Student: The target is KhpA, an RNA-binding protein from unclassified Elusimicrobiota. Its sequence is: MKDVLMYIIGSLVENPQAVKVGVAEDGDVVRFKLEVASSDRGKVIGKEGRVVKSIRTVLQTAAARQNKKVYLDID

The binder is an antibody Fv that starts as: VH: EVQLVESGGGLVQPGGSLRLSCATSGFTFSGYHMSWVRQPPGKALEWLGFIRNEIDGDTTEYSASVKGRFSISRDNSQSILYLQMNTLRAEDSATYYCARSEYDSRAFDYWGQGTSVTVSS VL: DIVMTQSPSSLAVSAGEKVTMSCKSSQSLLDEDFDDSYLAWYQQKPGQSPKLLIYWASVRESGVPDRFTGSGSGTDFTLTINGVQAEDLAVYYCKQSYDLNTFGGGTKLELK

Where does it sit?

Tutor: Across the target's helices, loops and strands. The helices present basic R41, K53 and R56 alongside nonpolar I45 and V52, a loop runs from G46 to G49, and the strands supply R31 and the stretch from K69 to I74. Binder residues carry HC or LC for heavy or light chain, and unprefixed residues are the target's. Numbering is sequential along each chain, not by an antibody scheme. All structures and binding outcomes here are computed, not measured.

Student: Does HC E102N + HC D104T + LC F34L give better predicted affinity than the starting design has?

Tutor: HC E102 hydrogen-bonds to the I74 backbone but lies against the like-charged D73. HC D104 forms a salt bridge with R56, and LC F34 rests on R56 and T57, its backbone bonding to K69. Yes, predicted affinity is better, and all three mutations are kept. HC N102 only grazes D73, HC T104 meets V52 and bonds to the L72 backbone, and LC L34 adds K53 to the old contacts. Relief of charge repulsion may help, but no mutation can be credited individually.

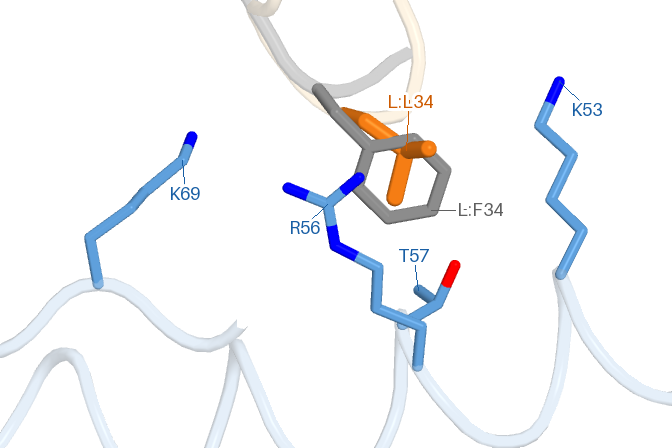
LC F34L beside K53, R56, T57 and K69, with the old side chain gray, the new one orange and target residues blue. Only one of the repeated predictions is pictured each time, with dashes for its possible hydrogen bonds; a bond that most other predictions lack is treated as absent in the text.

Student: Is HC D56N better, worse or the same as the best design so far?

Tutor: HC D56, in CDR-H2, hydrogen-bonds to the E48 backbone. Predicted binding is far worse. The mutant has no reliable pose, so its contacts are unknown. Asparagine is similar in size but neutral, suggesting that the carboxylate matters at this loop.

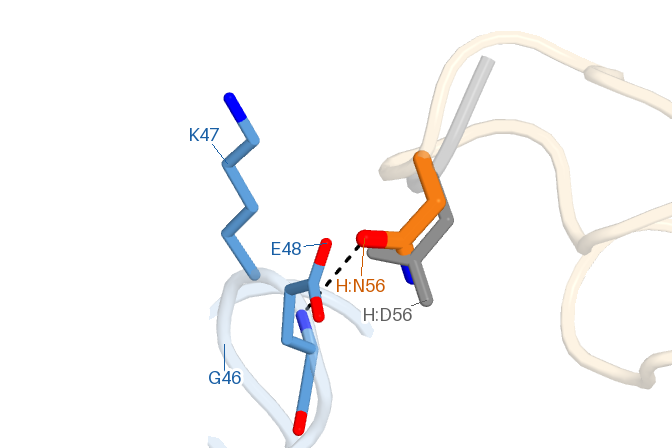
HC D56N near G46, K47 and E48.

Student: Is the HC G31Y + HC Y32F + LC D36N mutant predicted to bind more tightly?

Tutor: In CDR-H1, the HC G31 backbone bonds to R41, while HC Y32 both bonds to and leans on it. LC D36, in CDR-L1, forms salt bridges with R56 and K69 and touches Y71. No, it is predicted to bind far less tightly, and it cannot be placed with confidence. Removing the charge behind those bridges is one possible cause among the three changes.

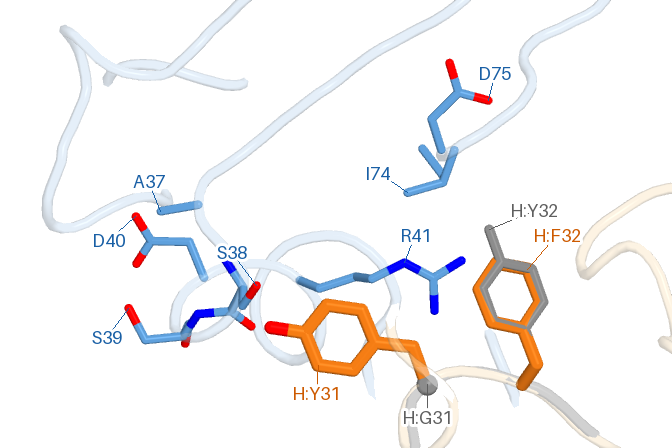
HC G31Y + HC Y32F laid onto the earlier pose, near S38, R41 and D75.

Student: Which label fits LC D31T: beneficial, detrimental or neutral?

Tutor: LC D31, in CDR-L1, pairs with the charge of K53. Detrimental, by prediction. Threonine finds no lasting contact, and LC L34 also loses K53, so the aspartate may hold that lysine where the leucine can reach it.

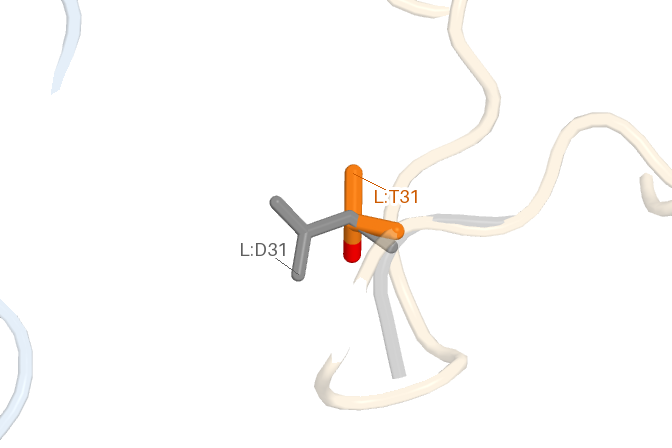
LC D31T, with the old binder laid onto the new pose and no target residue close enough to draw.

Student: Does HC G31W improve predicted affinity?

Tutor: This glycine meets R41 through a backbone hydrogen bond. No, computed affinity is poorer. Tryptophan lies against S38 and R41, but HC Y32 loses its packing with R41 and LC Y55 its bond to R31. The bulky ring seems to gain local contact by disturbing the wider fit.

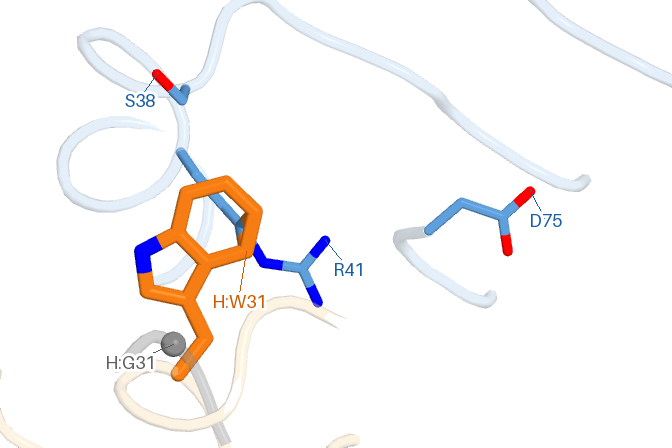
HC G31W beside S38, R41 and D75.

Student: Is HC G31I + LC D36A + LC R60P better, worse or the same?

Tutor: HC G31 bonds to R41, LC D36 bridges R56 and K69, and LC R60, in CDR-L2, pairs with D26. Far worse in the prediction, with no trustworthy pose. Neither alanine nor proline can form a salt bridge, and isoleucine adds bulk, but their effects cannot be separated.

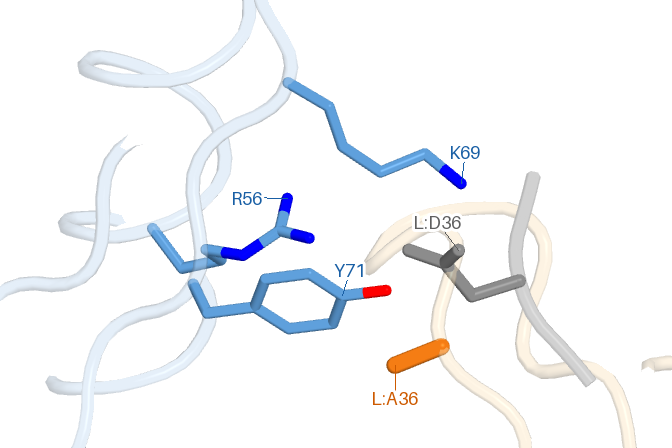
LC D36A near R56, K69 and Y71.

Student: Is the HC D56K mutant expected to bind more tightly?

Tutor: This reverses the charge of the aspartate that bonds to the E48 backbone. No, it is expected to bind far less tightly, and no dependable pose emerges. Lysine's side chain cannot accept a backbone hydrogen bond and may be repelled by K47. Together with the asparagine result, that points to a preference for an acid.

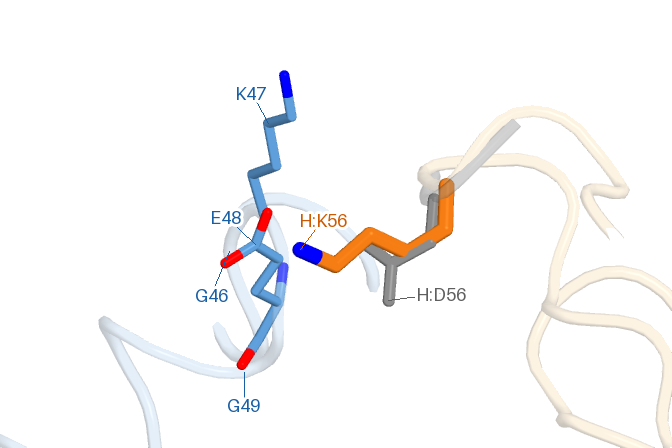
HC D56K laid onto the earlier pose, beside the loop from G46 to G49.

Student: Is HC G31F + LC D36L + LC S62D beneficial, detrimental or neutral?

Tutor: HC G31 holds R41 and LC D36 engages R56, K69 and Y71, while LC S62, in CDR-L2, just brushes R31. Strongly detrimental, as modelled. The placement is too uncertain for contacts to explain it, though LC D36 again loses its charge.

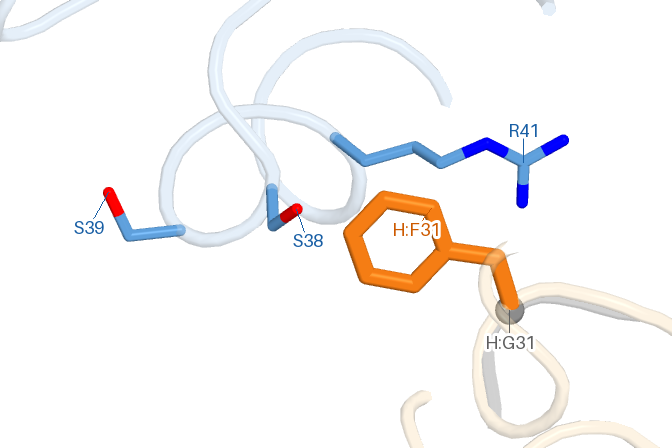
HC G31F laid onto the earlier pose, near S38, S39 and R41.

Student: Does LC D36M alone give better computed affinity?

Tutor: This isolates the aspartate that bridges R56 and K69 beside Y71. No, predicted affinity is far poorer, with no convincing pose. A nonpolar side chain apparently cannot replace an acid between two positive charges. Losing that acid could also account for the triple mutants that alter it.

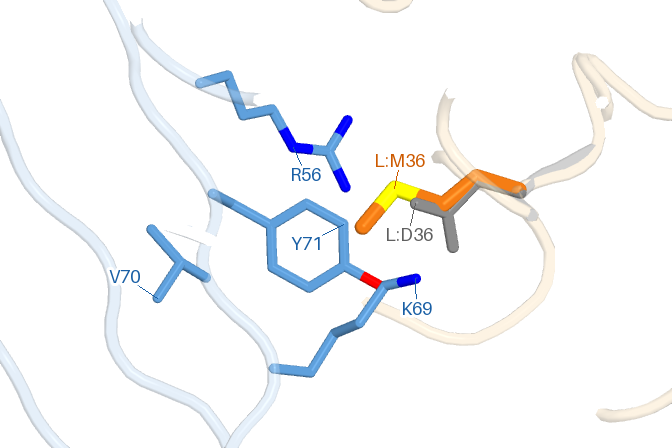
LC D36M laid onto the earlier pose, near R56, K69 and Y71.

Student: Is HC Y32E better, worse or the same?

Tutor: The tyrosine lies against R41 and hydrogen-bonds to it. Computed binding is worse. Glutamate gains a salt bridge with R41, but the bonds from HC G31 to R41 and from HC T104 to L72 disappear. The charge pair probably does not repay the loss of the ring and those bonds.

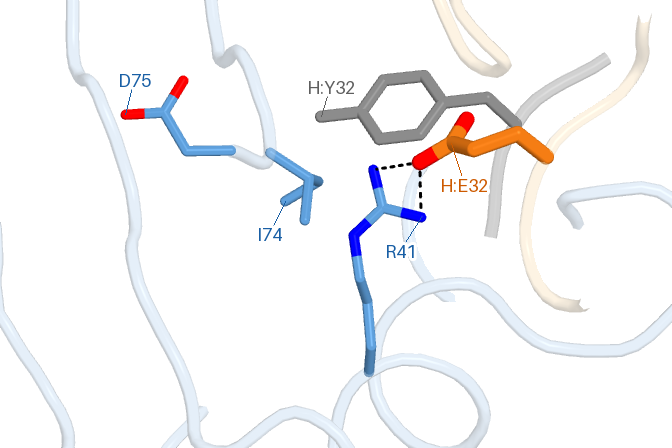
HC Y32E beside R41, I74 and D75.

Student: Is the LC S58P mutant predicted to bind more tightly?

Tutor: LC S58, in CDR-L2, has no persistent target contact. Yes, it is predicted to bind more tightly, and becomes the best design so far. Proline skims Y71, and LC S62 gains a hydrogen bond to K33. Because proline restricts the backbone, it may steady the loop against the target's strands.

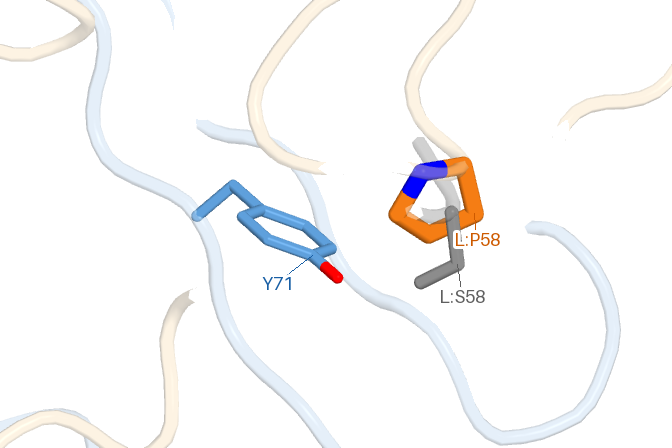
LC S58P near Y71.

Student: How would you label HC Y32R + HC Y103R + LC L34M?

Tutor: HC Y32 rests on R41. HC Y103, in CDR-H3, covers I45, G49 and V52 and bonds to the G49 backbone. LC L34 contacts K53, R56, T57 and K69. Strongly detrimental, by prediction. HC R32 merely grazes I74, HC R103 keeps I45 but approaches the positive R41, and LC M34 lacks the backbone bond to K69. HC G31 also loses R41. Arginines plausibly suit this basic patch poorly, though neither is tested alone.

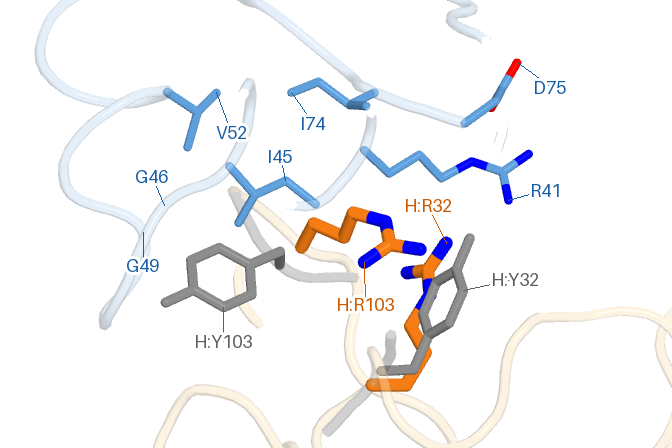
HC Y103R + HC Y32R near R41, I45, G49, V52 and I74.

Student: Does HC D56K + LC Y55E + LC E61G give better predicted affinity?

Tutor: HC D56 engages E48, the framework residue LC Y55 bonds to R31 and D73, and LC E61 hardly reaches R31. No, modelled affinity is poorer. Here HC K56 bonds to the G46 backbone, LC E55 pairs with R31 but sits near the negative D73, and LC G61 stays marginal. HC I55 loses K47, and HC T104 loses V52 and R56, perhaps outweighing new light-chain contacts with K53 and Y71. Why the setback is smaller than with HC D56K alone is unclear.

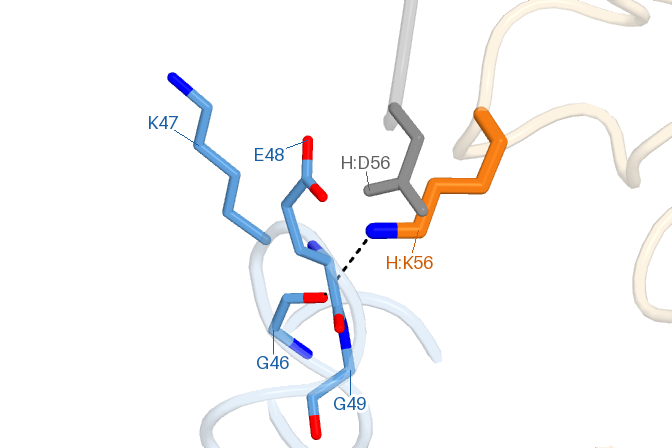
HC D56K beside G46, K47, E48 and G49.

Student: Is HC D109Q better, worse or the same as the best design so far?

Tutor: HC D109, in CDR-H3, makes no stable contact with the target. Predicted binding is better, so the mutation is kept. Glutamine only brushes K33, which does not explain the gain. The effect may be indirect, through charge or loop shape.

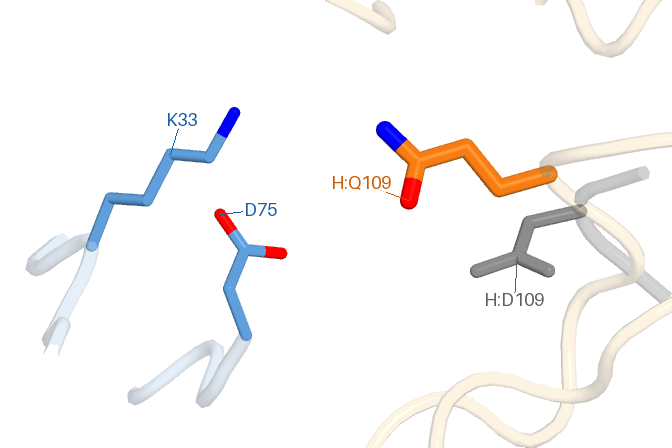
HC D109Q near K33 and D75.

Student: Is the HC G31Y + LC D35Y + LC Y55F mutant expected to bind more tightly?

Tutor: HC G31 and LC D35 make backbone bonds to R41 and K69 respectively, and LC Y55 bonds to R31 and D73. No, less tightly in the prediction. HC Y31 keeps its bond and adds S38, LC Y35 trades its bond for packing against Q60 and K69, and LC F55 simply rests on D73. Elsewhere, HC T28 gains S38 and HC R100 gains D75, while HC I55 loses G42. The lost hydrogen bonds may outweigh the additions, but no single mutation is isolated.

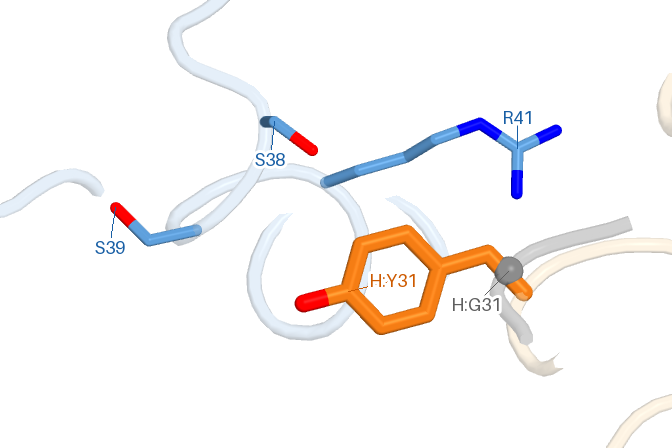
HC G31Y beside S38, S39 and R41.

Student: Which design is best overall?

Tutor: The one carrying HC E102N + HC D104T + HC D109Q + LC F34L + LC S58P. It is predicted to bind far better than the start, with a confidently modelled interface. Its sequence is: VH: EVQLVESGGGLVQPGGSLRLSCATSGFTFSGYHMSWVRQPPGKALEWLGFIRNEIDGDTTEYSASVKGRFSISRDNSQSILYLQMNTLRAEDSATYYCARSNYTSRAFQYWGQGTSVTVSS VL: DIVMTQSPSSLAVSAGEKVTMSCKSSQSLLDEDLDDSYLAWYQQKPGQSPKLLIYWAPVRESGVPDRFTGSGSGTDFTLTINGVQAEDLAVYYCKQSYDLNTFGGGTKLELK

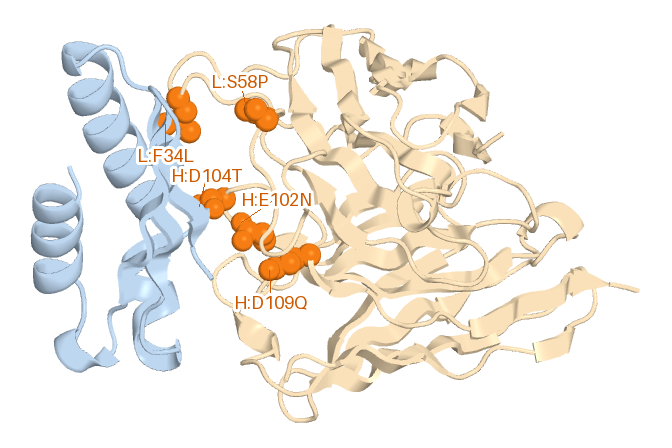
The final complex, with the target pale blue, the binder pale orange and side chains that differ from the start as orange spheres.

Student: What does this target want from a binder?

Tutor: The predictions favor acids at LC 36 for R56 and K69, at LC 31 for K53, and at HC 56 for the E48 backbone. They favor glycine at HC 31 and tyrosine at HC 32 beside R41. Tyrosine also appears to suit HC 103, over I45 and V52, and LC 55, between R31 and D73, though that evidence comes from combined mutations.

Neutral, polar HC N102 and HC T104 along the strand from L72 to I74 are favored as a group with LC L34 against the helix. At the margins, proline at LC 58 and glutamine at HC 109 each improve predicted binding despite little contact. The predictions argue against removing the three key acids, adding bulk at HC 31 and, less certainly, placing like charges near R41 or D73.